The target was a GIY-YIG nuclease family protein from Aeromonas.

Target sequence: MNNYIYIMVVVDPSTSEPLYLKVGKTTNLKNRLQTLHNNSIYNFELVKSWVSSSEKQIHNAEQYIHKNFKRVYNEDIIMNIYQGQNEIHDFDNLEKINDFLNRTFGVIWSENHDCITPKRKTIRTPCISTIQQRLSMYRYNECKVMLNH

Starting minibinder sequence: QRPVVLSVKIIARDSSGRPELVLARFRDPQGRLKNATIDPRLGAAFVGGARARAERLSPRRIRVTYRDPDTGEIRQVIVDLRLNQ

Co-folded model of the target and the binder:
């Protein structure tokens, strides 16, 4: 059974500008891409994936990345990414994350994946009150951090 | 008509300093903006997340061959690594 850890670029579909990275794991890259696109205003473009038969090795690598490369969580992410929004990383960390995964799993380019960006017919947007609650909590936490400095 | 490359960034290099992962932004002949992600050593690429091929033409120039999803036509874009920011 193949387990994948992946890097995708989160892009604004109107400009194709790379905004962030999405780092995650899956047993099925095509299904994961579809789920992300059904739950986001933004597109996700696969950059690279690594494969292992060890689910534990993949999980540990994902946890290491999320712990050691500070994640990004802001109002833009809350407004536009509705699943996987807690696994977003700064685009400028792409080289460092790529280097870590190459050292861990070897240099692998996934030539065997047909990872076409899926067409989206609907976006499964959370209700407005859920988004508003997330924004309010985020703004409260930002204010609390500034006051404690 | 050839696509126009707007920017090139070498994201990663191997231990010998050669480009391992390249990101290029380009405008296709119809004016649409696209990204190419390229591994020049493996001759592999993605354009807009869709599978494509890469061929090294010279030390600094890579030809990316992709299928235009709007027309079905096979198109090419030349990525010049000298544009690296």
């Amino acid at each position: 059974m193949n387990n994948y850890i992946y890097i995708m670029v989160v892009v604004d579909p109107s400009t194709s500008e790379p905004l962030y990275l999405k780092v995650g794991k899956t047993t099925n890259l095509k299904n994961r891409l579809q789920t992300l696109h059904n739950n986001s205003i933004y597109n996700f473009e696969l950059v690279k994936s690594w494969v292992s038969s060890s689910e534990k090795q993949i999980h540990n690598a994902e946890q290491y990345i999320h712990k050691n490369f500070k994640r990004v969580y802001n109002e833009d992410i809350i407004m536009n990414i509705y699943q996987g929004q807690n696994e977003i990383h700064d685009f400028d960390n792409l080289e460092k994350i790529n280097d870590f995964l190459n050292r861990t799993f070897g240099v692998i380019w996934s030539e065997n994946h047909d990872c076409i960006t899926p067409k989206r017919k609907t976006i499964r947007t959370p209700c407005i009150s859920t988004i508003q609650q997330r924004l309010s909590m985020y703004r409260y936490n930002e204010c609390k951090v500034m006051l404690n400095h | 008509q050839r696509p126009v490359v707007l920017s090139v960034k070498i994201i990663a290099r191997d231990s010998s300093g050669r480009p391992e992962l390249v990101l290029a932004r380009f405008r296709d002949p119809q004016g649409r903006l696209k990204n190419a992600t390229i591994d020049p050593r493996l001759g592999a690429a993605f354009v807009g997340g869709a599978r494509a091929r890469a061929e090294r033409l010279s030390p600094r120039r890579i030809r990316v061959t992709y299928r235009d999803p709007d027309t079905g036509e096979i198109r090419q874009v030349i990525v010049d690594l000298r544009l690296n920011q």

All structures and changes in binding described here were predicted by computation, and none was measured.

## Trial 1: position 38

With p.Ile38Phe, predicted affinity rose sharply over the starting design. Position 38 lay in the binder's third strand, where isoleucine had only grazed target Trp109. Phenylalanine made equally marginal contact, so the interface contacts did not explain the gain. The variant became the parent, meaning the best design so far, on which the next trial was built and against which it was judged.

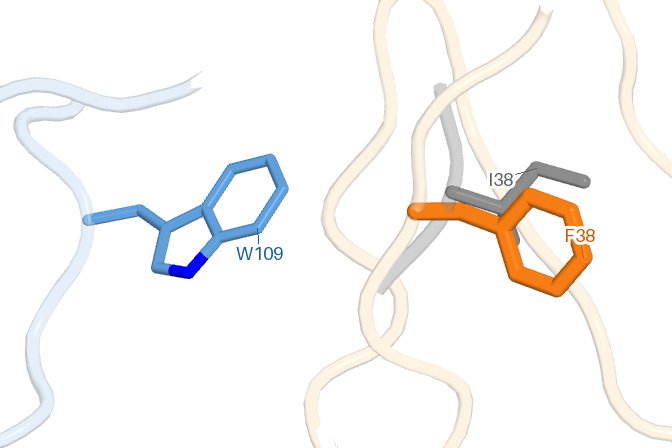
The p.Ile38Phe substitution beside target Trp109, with the old side chain in gray, the new one in orange and target residues in blue. Throughout, dashed lines are the polar contacts of just the one model drawn; the text counts only contacts that most of the models share.

## Trial 2: positions 11, 34 and 35

The combination p.Ile11Asn + p.Lys34Thr + p.Asn35Tyr made the modelled interaction much weaker and was not retained. In the parent, Ile11 of the first strand rested against target Leu94 and Glu95, both helical. In the third strand, Lys34 brushed target Ser16, while Asn35 hydrogen-bonded to the Ser16 backbone and to target Glu45. The variant could not be placed reliably on the target, leaving its contacts unknown. Losing either a nonpolar contact at 11 or the compact amide at 35 could have been costly, but the effects could not be separated.

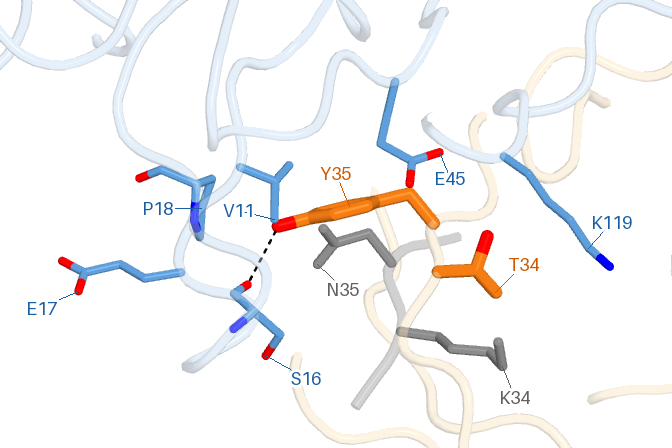
The p.Asn35Tyr and p.Lys34Thr substitutions with target Val11, Ser16, Glu17, Pro18, Glu45 and Lys119.

## Trial 3: positions 23, 37 and 46

Predicted affinity fell steeply with p.Leu23Asn + p.Thr37Val + p.Phe46Tyr, and the parent was kept. Its Leu23, in the second strand, lay against target Phe91, and its Thr37, in the third, against target Val47. Its Phe46, in the fourth strand, contacted target Leu46, Val47, Trp109 and His113. No dependable binding arrangement emerged for the variant. A polar amide at 23 would be a poor partner for an aromatic ring, although the valine or the added tyrosine hydroxyl might also have contributed.

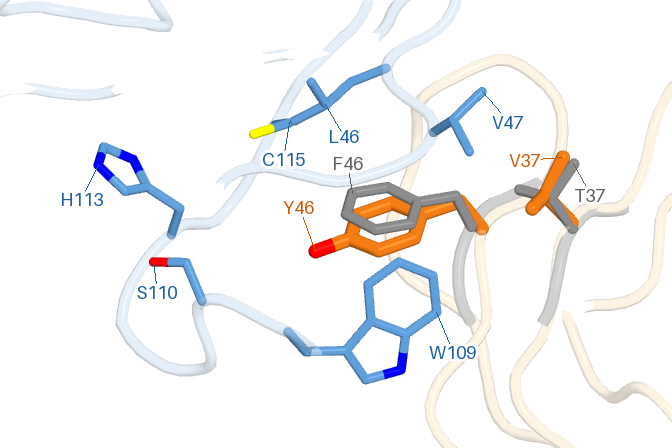
The p.Phe46Tyr and p.Thr37Val substitutions with target Leu46, Val47, Trp109, Ser110, His113 and Cys115.

## Trial 4: position 23

On its own, p.Leu23Lys was predicted to diminish binding greatly and was discarded. It replaced the leucine adjoining target Phe91 with a flexible, positively charged side chain, and the position of the binder on the target became uncertain. Burying a charge without a partner is expensive, so the result suggested that this site needed nonpolar character.

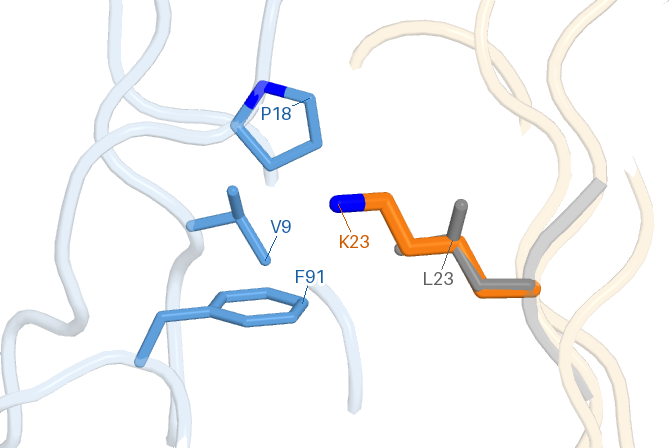
The p.Leu23Lys variant superimposed on the parent's pose, with target Val9, Pro18 and Phe91.

## Trial 5: position 51

The modelled interaction became far weaker with p.Arg51Leu, which was not carried forward. Binder Arg51, in a loop, had hydrogen-bonded to the backbone of target Glu111, whereas leucine scarcely reached that residue. Leucine is shorter and has no side-chain hydrogen-bond donor, so the loop had probably lost a useful polar attachment.

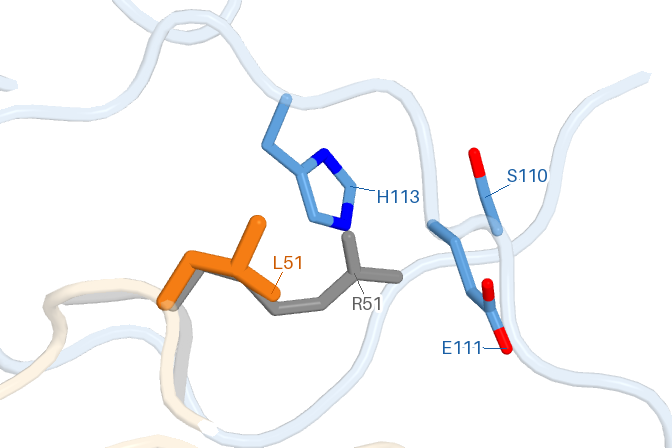
The p.Arg51Leu substitution with target Ser110, Glu111 and His113.

## Trial 6: position 23

A large drop in predicted affinity followed p.Leu23Ser, leaving the parent in place. The leucine had contacted target Phe91, but the serine variant yielded no trustworthy bound structure. Serine is small, polar and uncharged, so charge alone could not account for this position's sensitivity. A need for hydrophobic surface beside Phe91 fitted both the serine and the lysine results.

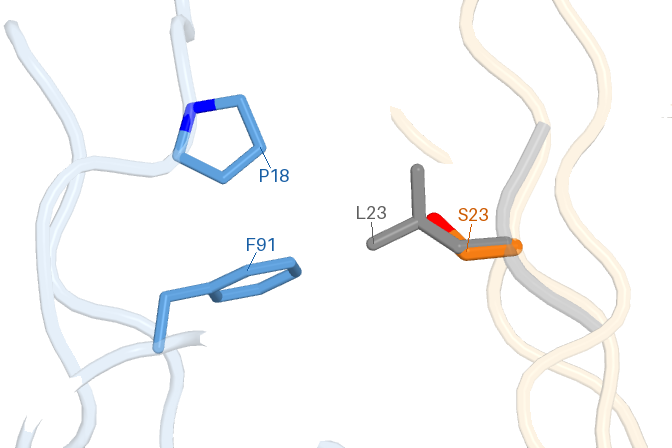
The p.Leu23Ser variant overlaid on the parent's pose, with target Pro18 and Phe91.

## Trial 7: position 35

The substitution p.Asn35Lys was predicted to diminish binding severely and was dropped. Binder Asn35 had linked the target's Ser16 backbone and Glu45 through hydrogen bonds. Lysine might in principle have paired with the glutamate, yet the complex could no longer be modelled with confidence. The site probably depended on the short reach and bonding geometry of the amide, a reading also compatible with the tyrosine-containing variant of trial 2.

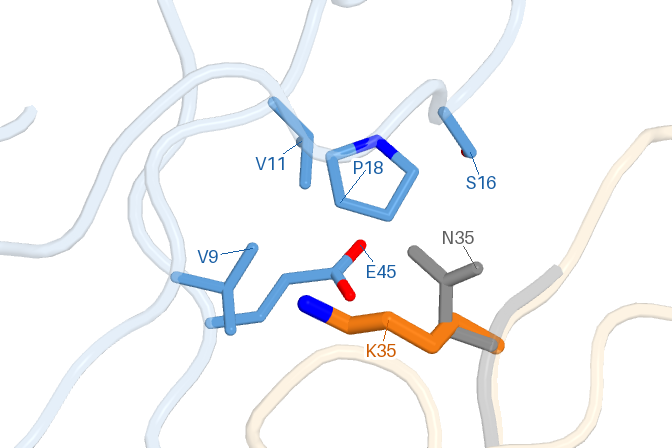
The p.Asn35Lys variant placed on the parent's pose, with target Val9, Val11, Ser16, Pro18 and Glu45.

## Trial 8: positions 20, 38 and 48

Together, p.Glu20His + p.Phe38Ile + p.Gly48Lys left the modelled interaction much weaker, and the parent stood. Binder Glu20, in the second strand, had formed a salt bridge with target Lys48 and hydrogen bonds with target Asn98 and Asn102, despite the like-charged target Asp99 nearby. Binder Phe38 had only skimmed target Trp109, and the backbone of binder Gly48, in a loop, had hydrogen-bonded to target Thr117. The variant's placement was unreliable. Removing the acid or restricting the flexible glycine loop were plausible causes, but no single substitution could be blamed.

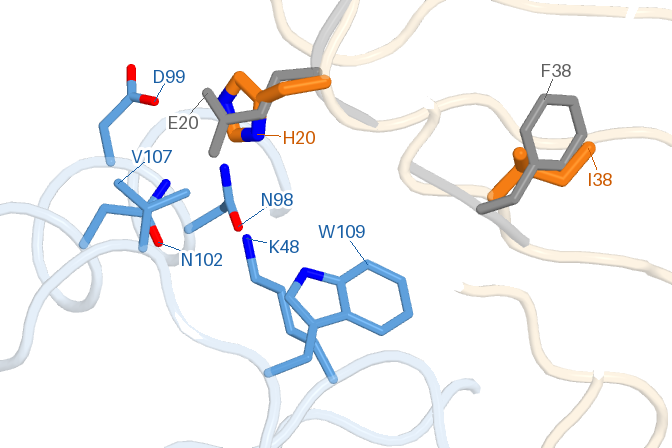
The p.Glu20His and p.Phe38Ile substitutions laid onto the parent's pose, with target Lys48, Asn98, Asp99, Asn102, Val107 and Trp109.

## Trial 9: position 46

Predicted affinity rose with p.Phe46His, and this variant became the parent. Histidine preserved the phenylalanine's packing with target Leu46 and Trp109. It gave up the contact with target His113 and exchanged packing against target Val47 for a hydrogen bond to that residue's backbone. The smaller, nitrogen-containing ring probably suited a site where nonpolar side chains lay beside an available backbone group on a target strand.

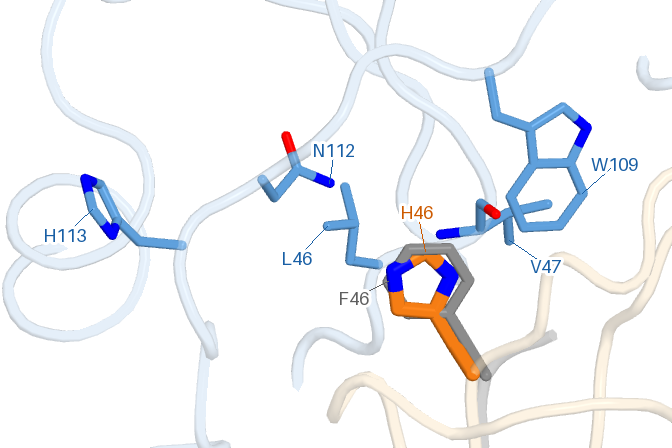
The p.Phe46His substitution with target Leu46, Val47, Trp109, Asn112 and His113.

## Trial 10: position 37

With p.Thr37Ser, predicted affinity was essentially unchanged, so threonine was kept. Serine still lay against target Val47 and added a hydrogen bond to its backbone, but binder Leu21 lost contact with target Leu94. The gain and loss may have offset each other.

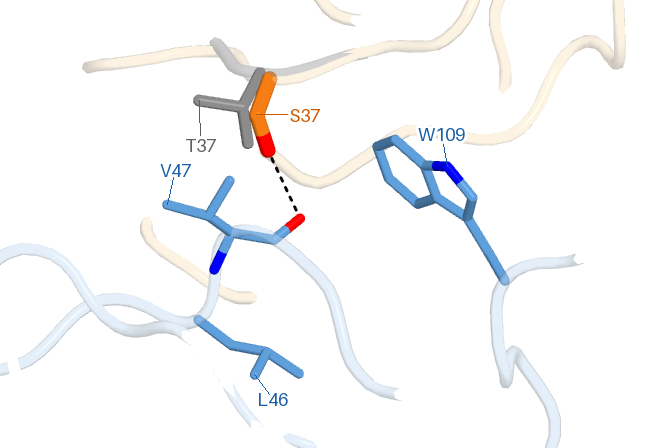
The p.Thr37Ser substitution with target Leu46, Val47 and Trp109.

## Trial 11: positions 20, 34 and 44

The set p.Glu20Lys + p.Lys34Tyr + p.Ala44Met was predicted to diminish binding markedly and was not adopted. In the parent, Glu20 paired with target Lys48 and hydrogen-bonded to target Asn102, Lys34 made glancing contact with target Ser16, and Ala44 of the fourth strand sat against target Trp109. How the variant would dock remained unclear. Reversing the charge could have repelled Lys48, and methionine could have crowded the tryptophan, but neither effect was isolated.

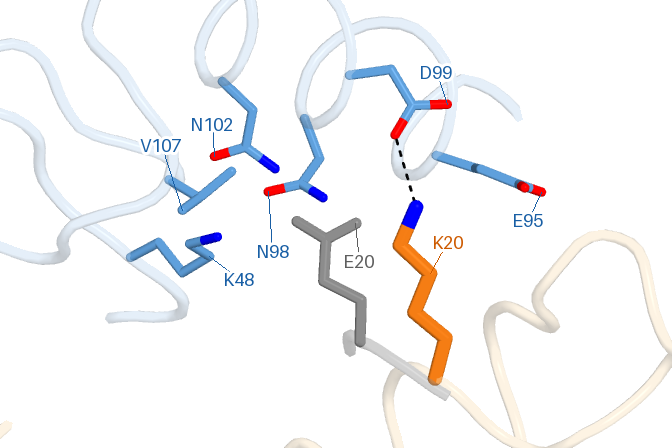
The p.Glu20Lys substitution with target Lys48, Glu95, Asn98, Asp99, Asn102 and Val107.

## Trial 12: positions 23, 38 and 49

The modelled interaction got weaker with p.Leu23Phe + p.Phe38Leu + p.Gly49Lys, and the parent was retained. Binder Phe23 kept the contact with target Phe91 and also reached target Pro18, while Leu38, like its predecessor, hardly met target Trp109. In the binder loop, Gly49 had lightly touched target Glu45, Leu46, Cys115 and Thr117, whereas lysine lay against target Asn43 and Thr117.

Elsewhere, binder Glu20 gained contact with target Val107, and binder Arg25 and His46 gained hydrogen bonds to the backbones of target Ser16 and Leu46, respectively. However, the backbone of binder Gly48 lost its hydrogen bond to Thr117. A disturbed loop might have outweighed the additions, although the individual contributions were unresolved.

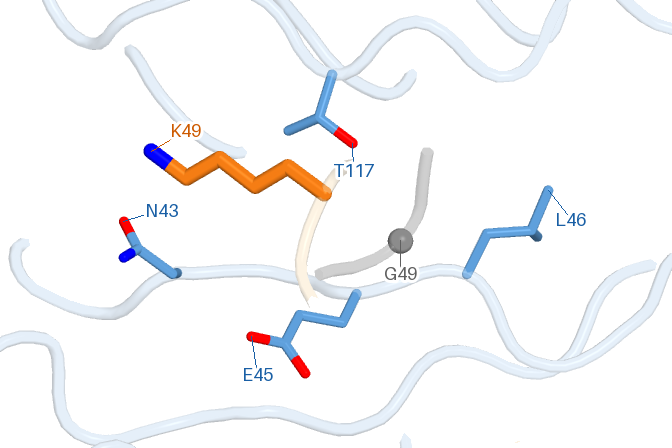
The p.Gly49Lys substitution with target Asn43, Glu45, Leu46 and Thr117.

## Trial 13: positions 11, 37 and 50

The combination p.Ile11Tyr + p.Thr37Trp + p.Ala50Ser was predicted to boost binding and became the parent. Where binder Thr37 had contacted target Val47, tryptophan spanned target Val9, Val47, Phe91 and Leu94. Binder Tyr11 kept the isoleucine's contact with Leu94 and traded target Glu95 for Phe91, which binder Leu23 no longer contacted. The aromatic rings appeared to cover this hydrophobic patch more fully.

In the binder loop, Ala50 had only brushed target Cys115, Ile116 and Thr117, whereas serine hydrogen-bonded to the Thr117 backbone. Binder Arg51 also gained a backbone-to-backbone hydrogen bond with Cys115. Both packing and loop bonding could have helped, so the credit belonged to the combination.

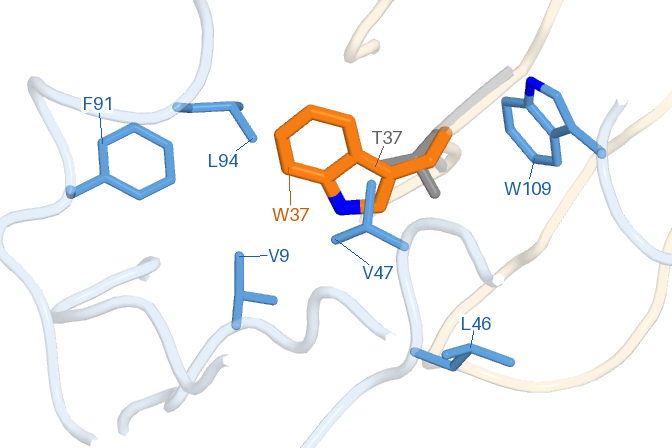
The p.Thr37Trp substitution with target Val9, Leu46, Val47, Phe91, Leu94 and Trp109.

## Trial 14: position 38

The reversion p.Phe38Ile made no appreciable difference to predicted affinity, and phenylalanine stayed. Both side chains were at the fringe of target Trp109, and binder Leu42 gained a contact with target Ile108 in the variant. The large advantage of phenylalanine in trial 1 therefore seemed to depend on the surrounding sequence, for reasons the contacts did not reveal.

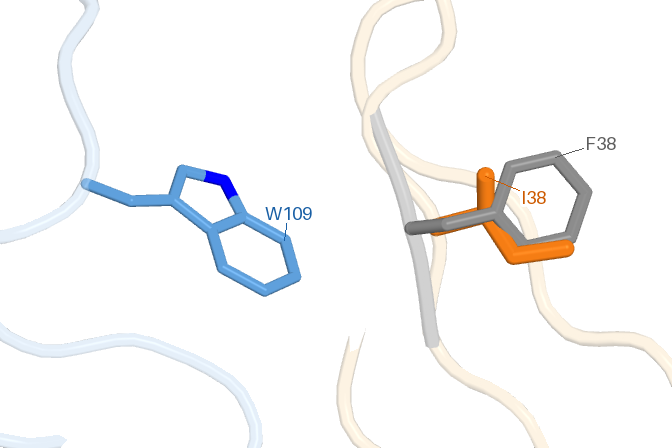
The p.Phe38Ile substitution beside target Trp109.

## Trial 15: position 53

The modelled interaction held steady with p.Arg53Asn, which was not taken forward. Binder Arg53, in the fifth strand, had formed a salt bridge with target Glu111, while asparagine made no persistent target contact. The bridge appeared dispensable, perhaps because binder Arg51 also paired with Glu111 in the parent.

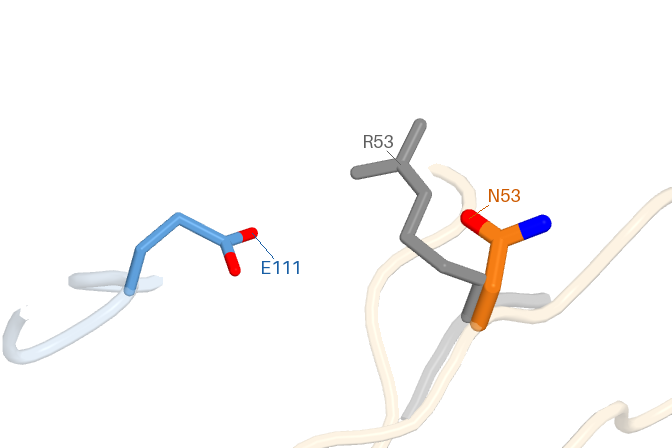
The p.Arg53Asn substitution beside target Glu111.

## Trial 16: position 20

Predicted affinity fell with p.Glu20Lys alone, so glutamate was kept. The salt bridge to target Lys48 and the hydrogen bonds to target Asn98 and Asn102 gave way to a faint contact with Asn102. Binder Arg51 also lost its backbone hydrogen bond with target Cys115. The result suggested that pairing with Lys48 and the asparagines mattered more than complementing the nearby target Asp99, consistent with the earlier variants that lacked Glu20.

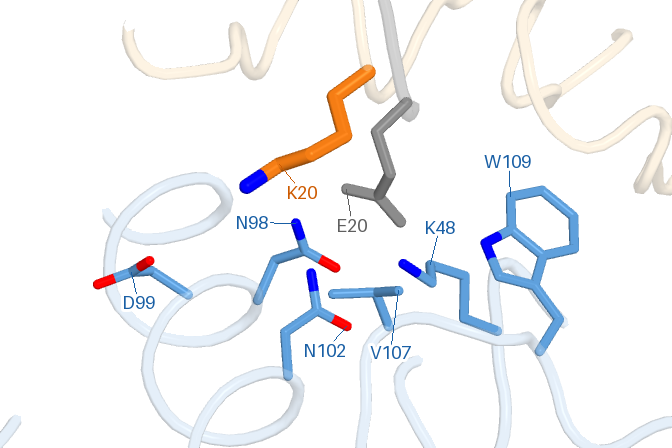
The p.Glu20Lys substitution with target Lys48, Asn98, Asp99, Asn102, Val107 and Trp109.

## Final design

The best design overall came from trial 13 and carried p.Ile11Tyr + p.Thr37Trp + p.Ile38Phe + p.Phe46His + p.Ala50Ser. Its interface was modelled with confidence, and its predicted affinity was far above that of the starting design.

Final sequence: QRPVVLSVKIYARDSSGRPELVLARFRDPQGRLKNAWFDPRLGAAHVGGSRARAERLSPRRIRVTYRDPDTGEIRQVIVDLRLNQ

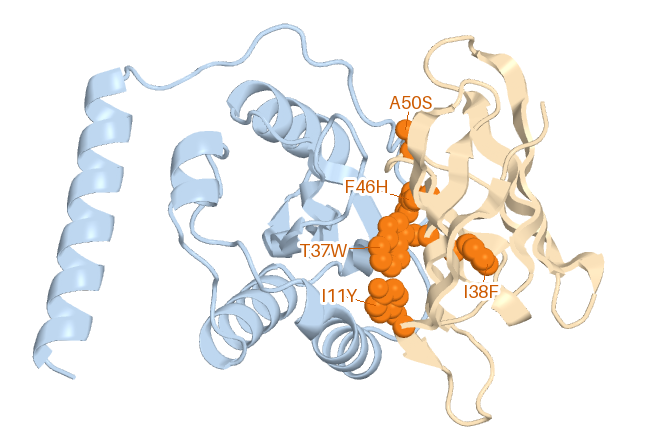
The final complex, with the target in pale blue, the binder in pale orange and side chains that differ from the start as orange spheres.

## What the predictions favored

The predictions favored hydrophobic coverage of target Val9, Val47, Phe91 and Leu94, supplied by binder Tyr11, Leu21 and Trp37. Around target Trp109, they favored histidine at binder position 46, combining ring packing with a hydrogen bond to the target's Val47 backbone, with binder Asp39 and Ala44 also contacting the tryptophan. Phenylalanine at 38 helped only in the earlier sequence context.

The preferred polar anchors were an acid at binder position 20 for target Lys48, Asn98 and Asn102, a short amide at 35 for target Ser16 and Glu45, and arginine at 51 for target Glu111. Binder Gly48, Gly49 and Ser50 hydrogen-bonded to target Thr117 in the final model, whereas Arg53 could be replaced without predicted cost.

The predictions argued against lysine at binder positions 20 and 35, leucine at 51, and polar or charged residues at 23, at least while that position contacted target Phe91. Lysine at binder position 48 or 49 also warranted caution, although each was tested only in combination.